User: I have two sequences and would like to understand what makes a binder better here.
Target, a bacterial ferredoxin: MPTIIFHSPDGSSHKVDARVGASAMETAVKVGVPGIVAECGGALSCATCHVFVDSAWIAATGIADEFEDEMLDDAETPRTPTSRLSCQIRVTDDLDGLELTIAPEQ
Starting binder, a three-helix minibinder: SHEAILRAFRRVYRLRLAGRRREADRLYAETERAVKEMLRRVKRRFLELPRLYGLSEEEVRAEWRAYLRGYRAYVREELRRARRQ
How does the starting design sit on the target?

Reply: Ferredoxins are small iron-sulfur proteins that carry electrons. The binder's helix 2 crosses the middle of the interface. Binder Asp25 pairs with target Arg19, Tyr28 reaches the backbone of target Gly42 and Cys87, and Glu32 meets target Gln88 and Arg90. Farther along, binder Leu39 and Arg40 lie on target Phe67, while Lys36 and Lys43 pair with target Asp65 and Glu70. Helix 1 adds Arg16, which pairs with target Glu26. Helix 3 adds Trp64 and Leu68 against the target's 66-74 helix, then a run of arginines near target Glu39, Ser45 and Asp74. All of this, including every outcome we discuss, comes from computed structures and scoring of the modelled interface, not from laboratory measurement.

User: Start with R40Q. Binder Arg40, on helix 2, lies against target Phe67. What happens when it becomes glutamine?

Reply: The variant ranks worse, so the starting design remains the parent sequence. The model no longer places the complex with confidence, so there are no new contacts to trust. A likely reason is that glutamine is shorter and has no positive charge to offer this acidic stretch of the target.

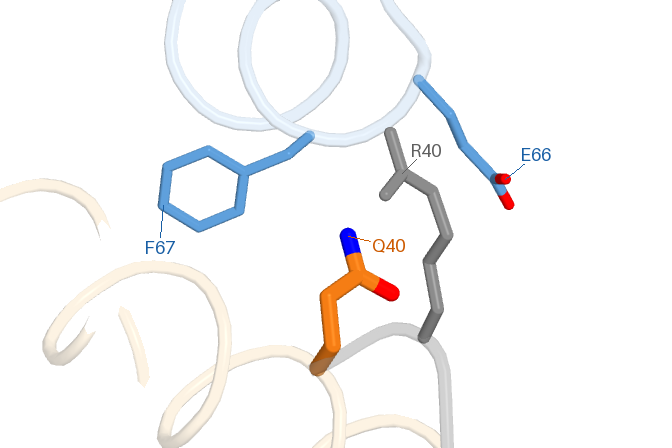
R40Q in close-up, with the old side chain gray, the new one orange, and target Glu66 and Phe67 blue. These views use one predicted model apiece and draw its polar contacts as dashes; the text follows the consensus of the predictions, so the two can differ.

User: Next is R65Y. Binder Arg65, on helix 3, only just reaches target Asp73. Does tyrosine do more there?

Reply: It makes more contacts, but the variant ranks about level with the parent sequence, which is kept. Tyr65 rests on target Glu70 and Asp73 and hydrogen-bonds to Asp73, and binder Arg83 now touches target Glu39. Perhaps the new contacts are offset by losing a positive charge beside acidic residues.

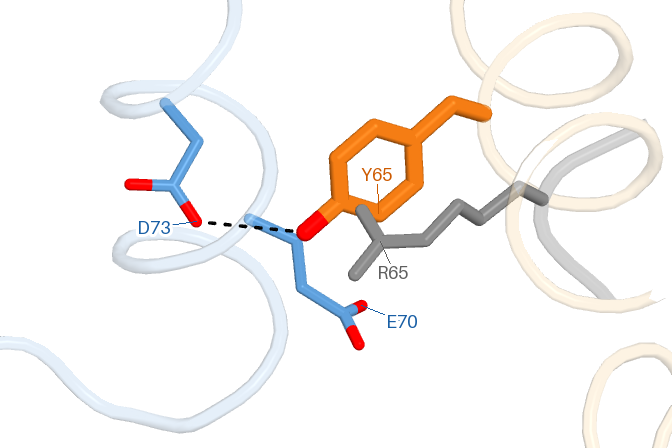
Close-up of R65Y beside target residues Glu70 and Asp73.

User: What about R21M? Binder Arg21, on helix 2, lies against target Arg19, so two positive charges sit close together.

Reply: Removing that clash of charges leaves predicted binding essentially unchanged, and the parent sequence stays. Met21 still lies against target Arg19, and binder Arg83 picks up a contact with target Glu39. The like-charged pair may simply cost little in the model.

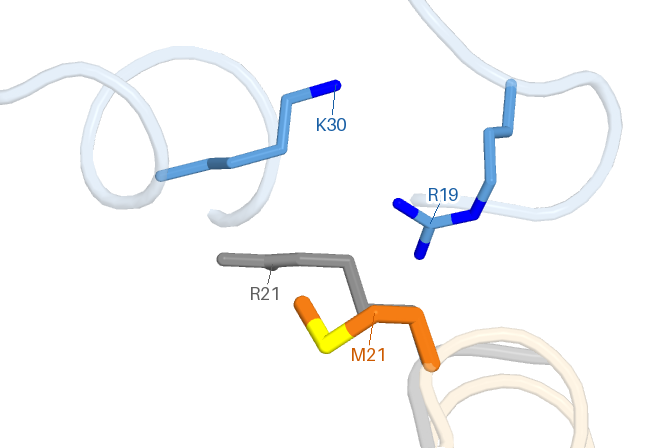
Close-up of R21M, with target residues Arg19 and Lys30 drawn.

User: Back to position 40 with R40E. The arginine there covers target Phe67. How does glutamate fare?

Reply: The modelled interface deteriorates, and the parent sequence is unchanged. As with glutamine, no dependable placement comes out. Glutamate brings a negative charge towards a target helix that already carries Glu66 and Glu70, so repulsion is a plausible cause.

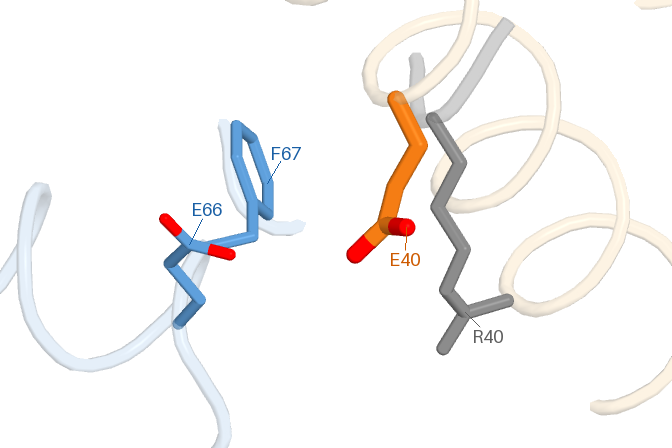
Close-up of R40E near target residues Glu66 and Phe67.

User: Now R16K on helix 1. Binder Arg16 forms a salt bridge with target Glu26, packs against it, and hydrogen-bonds to the backbone of target Gly41.

Reply: By the model, this variant is neither more nor less likely to bind, to any clear degree, so the parent sequence carries on. Lys16 keeps the packing and the salt bridge with target Glu26 but loses the hydrogen bond to Gly41. The retained positive charge probably does most of what is needed.

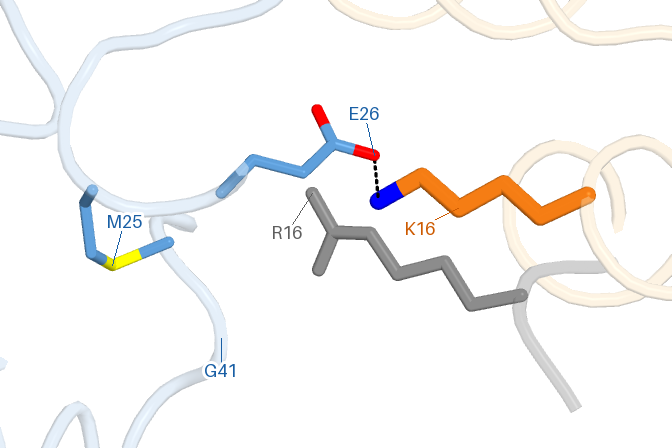
Close-up of R16K, with target residues Met25, Glu26 and Gly41 drawn.

User: Then R22D. Binder Arg22, early in helix 2, has only a marginal contact with target Arg19.

Reply: The result is about even, and the parent sequence is not replaced. Asp22 does form a salt bridge with target Arg19, as its opposite charge would suggest. However, binder Asp25 already pairs with that arginine, so a second partner may add little.

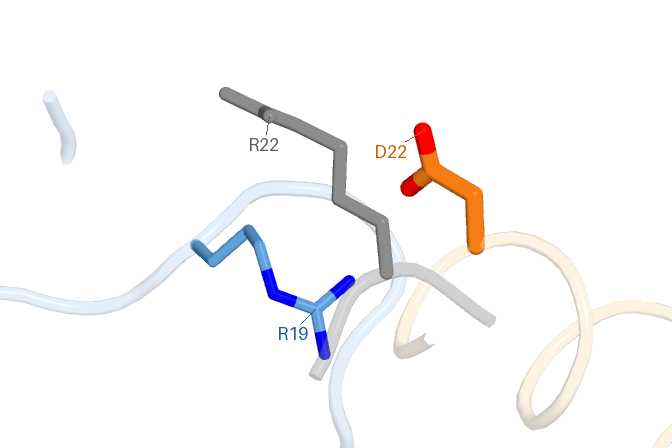
Close-up of R22D beside target residue Arg19.

User: Position 16 again, this time R16H. The arginine holds target Glu26 and the Gly41 backbone. Can histidine stand in?

Reply: Not according to the prediction: the variant ranks worse, and the parent sequence keeps its arginine. The complex loses its confident placement. Histidine is shorter and often uncharged, so it is a weaker partner for target Glu26, whereas lysine, which keeps the charge, holds level.

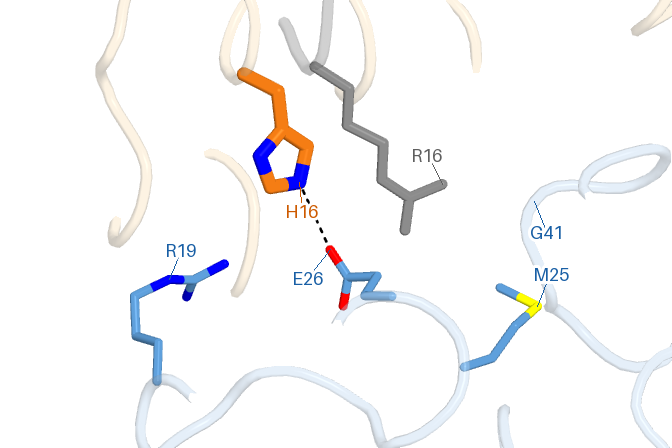
Close-up of R16H, with target residues Arg19, Met25, Glu26 and Gly41 drawn.

User: Consider E32N. Binder Glu32, mid-helix 2, hydrogen-bonds to target Gln88 and forms a salt bridge with target Arg90.

Reply: This replacement is predicted to boost binding by a large margin, and the variant becomes the new parent sequence. Asn32 keeps the hydrogen bond to target Gln88 but gives up the salt bridge with Arg90. Elsewhere, binder Lys36 now packs against target Asp65, and binder Arg76 pairs with target Glu39. Those gains are modest beside a lost salt bridge, so the contacts do not really explain the size of the improvement.

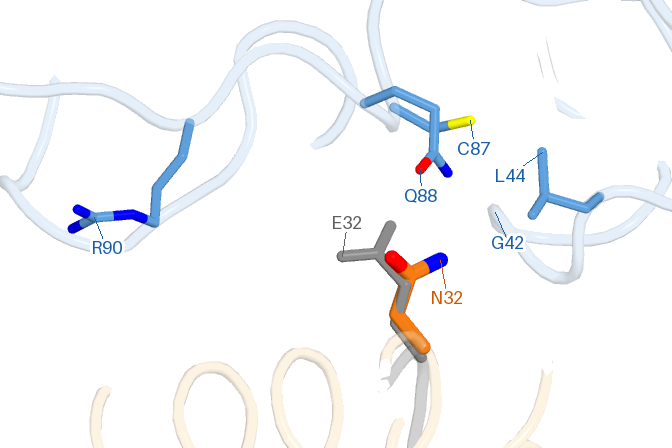
Close-up of E32N, with target residues Gly42, Leu44, Cys87, Gln88 and Arg90 drawn.

User: From that parent, try N32F. Asn32 has its hydrogen bond to target Gln88. What would a large aromatic do?

Reply: Predicted binding falls sharply, and the parent sequence keeps Asn32. The model finds no placement it can rely on. Phenylalanine cannot hydrogen-bond through its side chain and is much bulkier, so both lost polarity and poor fit could contribute.

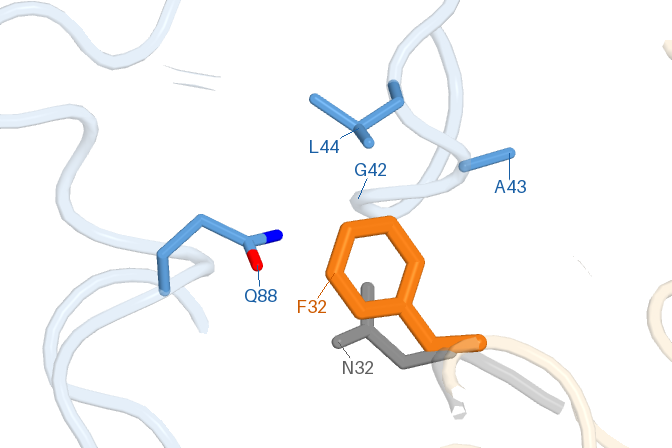
Close-up of N32F, with target residues Gly42, Ala43, Leu44 and Gln88 drawn.

User: Y28W is next. Binder Tyr28, on helix 2, hydrogen-bonds to the backbone of target Gly42 and Cys87 and packs against Gly42.

Reply: The modelled interface improves, so this variant takes over as the parent sequence. Trp28 keeps the hydrogen bond to the Gly42 backbone and now packs against target Cys87, having lost its hydrogen bond there. Binder Arg16 regains a hydrogen bond to the Gly41 backbone, while binder Arg76 loses its salt bridge with target Glu39. Tryptophan's larger aromatic surface may account for the gain.

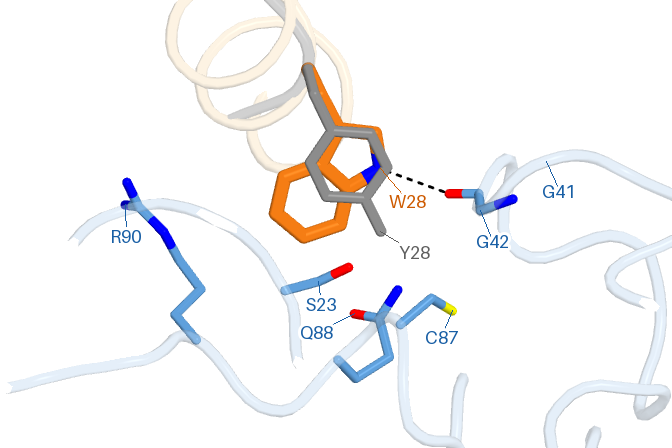
Close-up of Y28W, with target residues Ser23, Gly41, Gly42, Cys87, Gln88 and Arg90 drawn.

User: How about L39K? Binder Leu39, on helix 2, packs against target Phe67.

Reply: This variant is predicted to bind far worse, and the parent sequence stands. Confidence in the placement disappears. Lysine puts a charge where a greasy side chain had met an aromatic ring, which is probably a poor exchange, even with acidic residues in the neighbourhood.

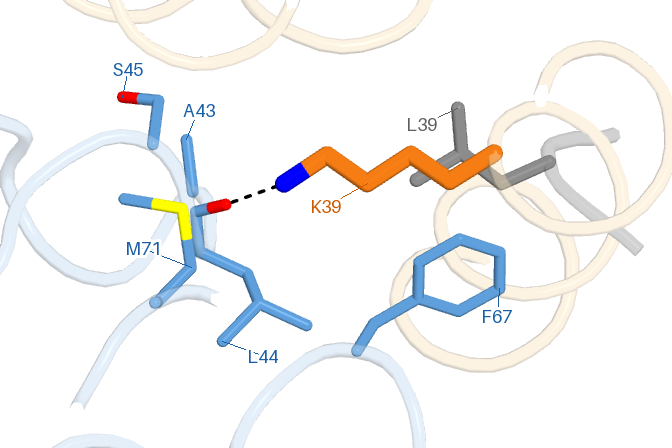
Close-up of L39K, with target residues Ala43, Leu44, Ser45, Phe67 and Met71 drawn.

User: On helix 3, R76Q. Binder Arg76 packs against target Glu39 and Ser45 and hydrogen-bonds to the Ser45 backbone.

Reply: The model ranks it worse, leaving the parent sequence in place. Gln76 keeps both contacts with Ser45 but no longer touches Glu39. Binder Arg72 gains a salt bridge with target Asp74, yet loses its hydrogen bond to the Leu44 backbone, and binder Lys43 and Trp64 both lose polar contacts with target Glu70. Losing the positive charge near Glu39 may matter, though the changes elsewhere blur the picture.

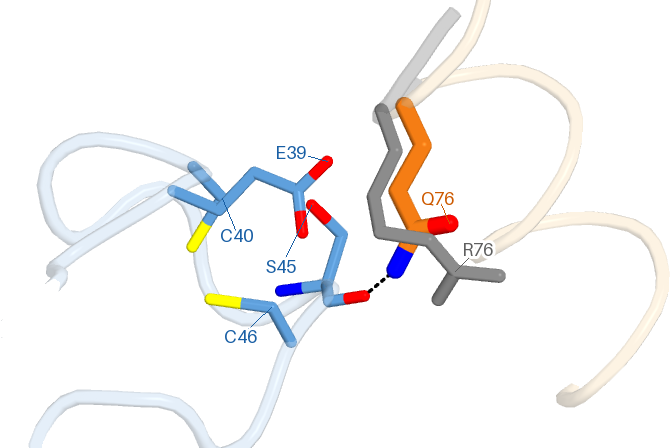
Close-up of R76Q, with target residues Glu39, Cys40, Ser45 and Cys46 drawn.

User: And K43S? Binder Lys43, towards the end of helix 2, forms salt bridges with target Glu66 and Glu70.

Reply: Binding is predicted to diminish, so Lys43 stays in the parent sequence. Ser43 makes no lasting contact with the target. Binder Arg40 and Arg65 pick up salt bridges with Glu66 and Glu70 respectively, but binder Trp64 loses its packing on target Phe67 and its hydrogen bond to Glu70, and Arg72 loses the Leu44 backbone. Serine is probably too short, and it lacks the charge, to replace lysine here.

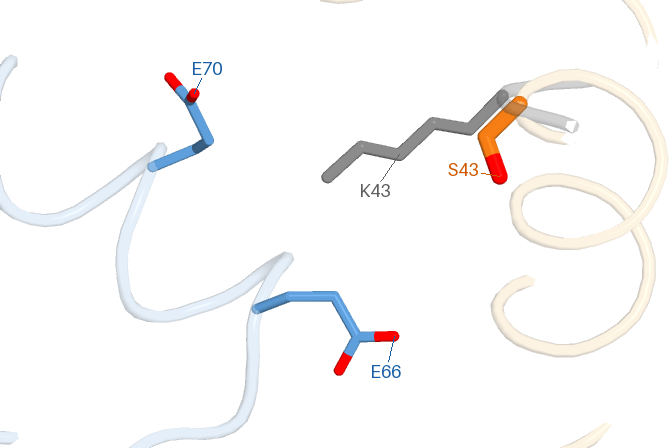
Close-up of K43S beside target residues Glu66 and Glu70.

User: What does R80M do? Binder Arg80, on helix 3, has a salt bridge with target Glu39.

Reply: Very little, on this scoring: the variant is roughly level and the parent sequence is retained. Met80 still packs against target Glu39 without the charge pairing. Binder Lys36 loses its packing on target Leu44, and Arg76 loses its packing on Ser45. The salt bridge at position 80 seems to contribute little overall.

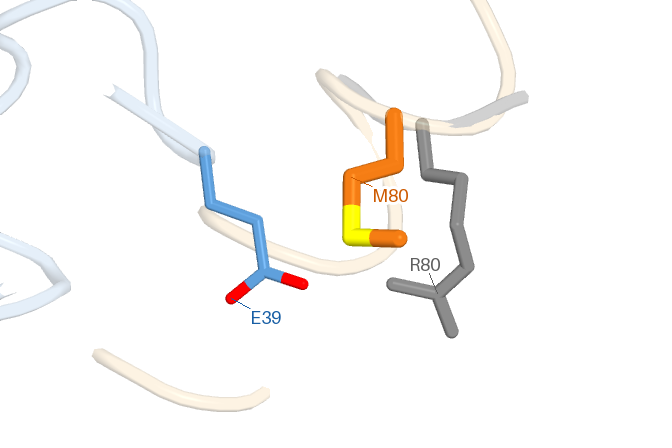
Close-up of R80M beside target residue Glu39.

User: Position 39 once more, with L39M. The leucine rests on target Phe67, and methionine is greasy too.

Reply: Even so, the variant ranks worse, and leucine remains in the parent sequence. Met39 still packs against target Phe67. Binder Arg72 gains a salt bridge with target Asp74 but loses hydrogen bonds to the backbone of Leu44 and Phe67, and binder Lys43 loses its pairing with Glu66. Leucine's more compact shape may suit the site better, though the cause could equally lie in those other losses.

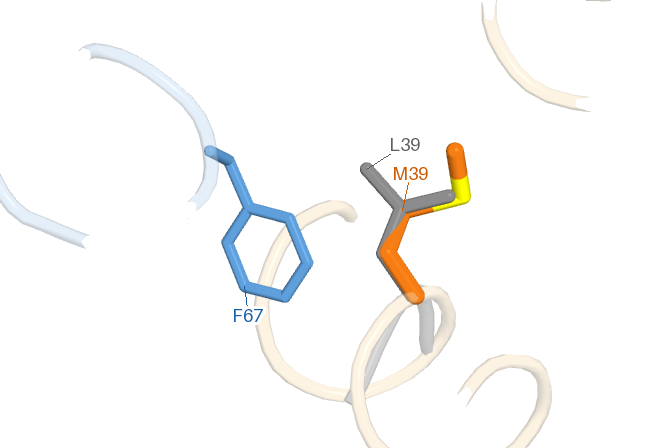
Close-up of L39M beside target residue Phe67.

User: Now L68F. Binder Leu68, on helix 3, packs against target Glu70.

Reply: The prediction favors this one: it ranks better and becomes the parent sequence. Phe68 covers target Phe67, Glu70 and Met71. Binder Arg69 and Arg72 both gain salt bridges with target Asp74, and Arg76 reaches Cys46, while Arg72 gives up its hydrogen bonds to the backbone of Leu44 and Phe67. The larger aromatic side chain likely helps by covering more of the target's greasy surface.

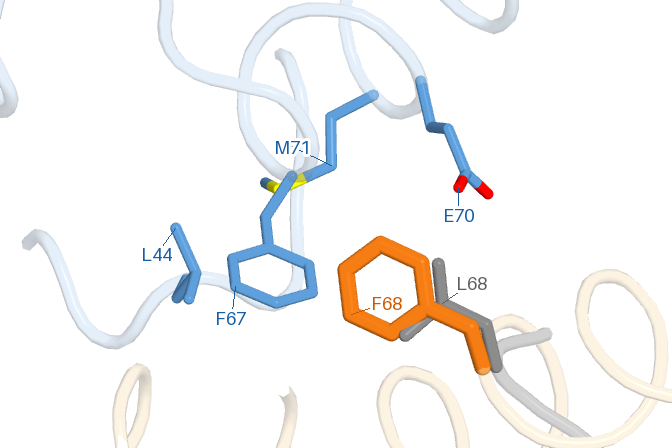
Close-up of L68F, with target residues Leu44, Phe67, Glu70 and Met71 drawn.

User: Nearby is W64K. Binder Trp64, on helix 3, packs against target Phe67 and Glu70 and hydrogen-bonds to Glu70.

Reply: The modelled interface deteriorates badly, and the parent sequence keeps its tryptophan. No confident arrangement survives. Lysine could in principle attract target Glu70, but it cannot supply the broad aromatic surface that covers Phe67, which is the likely loss.

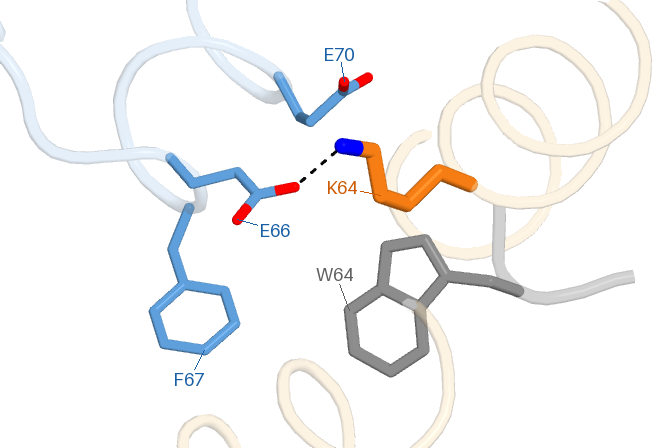
Close-up of W64K, with target residues Glu66, Phe67 and Glu70 drawn.

User: And R83K? Binder Arg83, near the end of helix 3, hydrogen-bonds to the backbone of target Glu39.

Reply: No real difference is predicted, so the parent sequence is unchanged. Lys83 makes the same hydrogen bond to the Glu39 backbone. It also carries the same charge, which fits the even result.

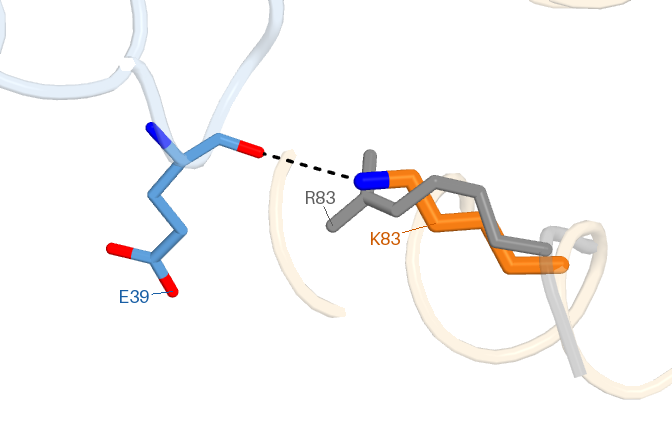
Close-up of R83K beside target residue Glu39.

User: Which design comes out on top, then?

Reply: The parent sequence as it now stands, carrying E32N, Y28W and L68F. It ranks far better than the starting design, and its modelled interface is a confident one.
Best design: SHEAILRAFRRVYRLRLAGRRREADRLWAETNRAVKEMLRRVKRRFLELPRLYGLSEEEVRAEWRAYFRGYRAYVREELRRARRQ

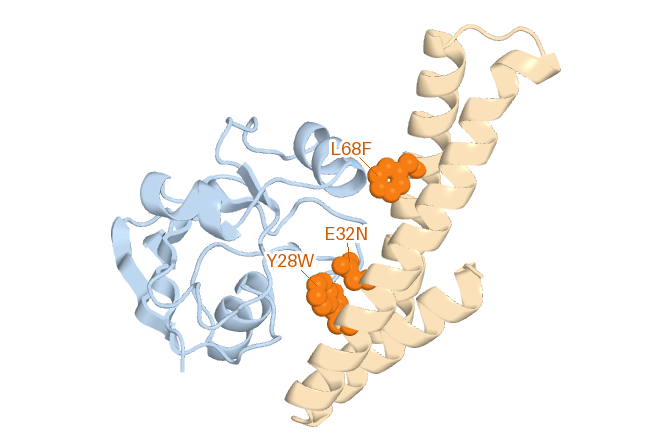
The whole final complex, with the target pale blue, the binder pale orange, and the side chains that differ from the start shown as orange spheres.

User: What does this target want from a binder?

Reply: The predictions favor a greasy and aromatic core ringed by positive charge. The core centers on target Phe67: leucine at binder position 39, where methionine ranks worse and lysine far worse; tryptophan at 64, where lysine is far worse; and phenylalanine at 68, which beats leucine. Tryptophan at 28 ranks above tyrosine by the loop around target Gly42 and Cys87.

Around that core, the target's acidic residues favor basic partners. Position 16 needs a positive charge for target Glu26, and arginine and lysine score alike while histidine falls behind. Arginine at 40 outranks both glutamine and glutamate, lysine at 43 outranks serine, and arginine at 76 outranks glutamine, though contacts also shift elsewhere in those last two cases. Position 32 favors a small polar side chain facing target Gln88: asparagine ranks far above both glutamate and phenylalanine, for reasons the contacts only partly show.

Not every charge matters equally. Positions 21, 22, 65, 80 and 83 tolerate the replacements tried, so a new salt bridge or hydrogen bond at the rim is no promise of a better ranking. The things to avoid are a charge in place of the greasy or aromatic residues over Phe67, a negative charge at position 40, and a bulky aromatic at 32. Whether any of these designs truly binds remains unknown.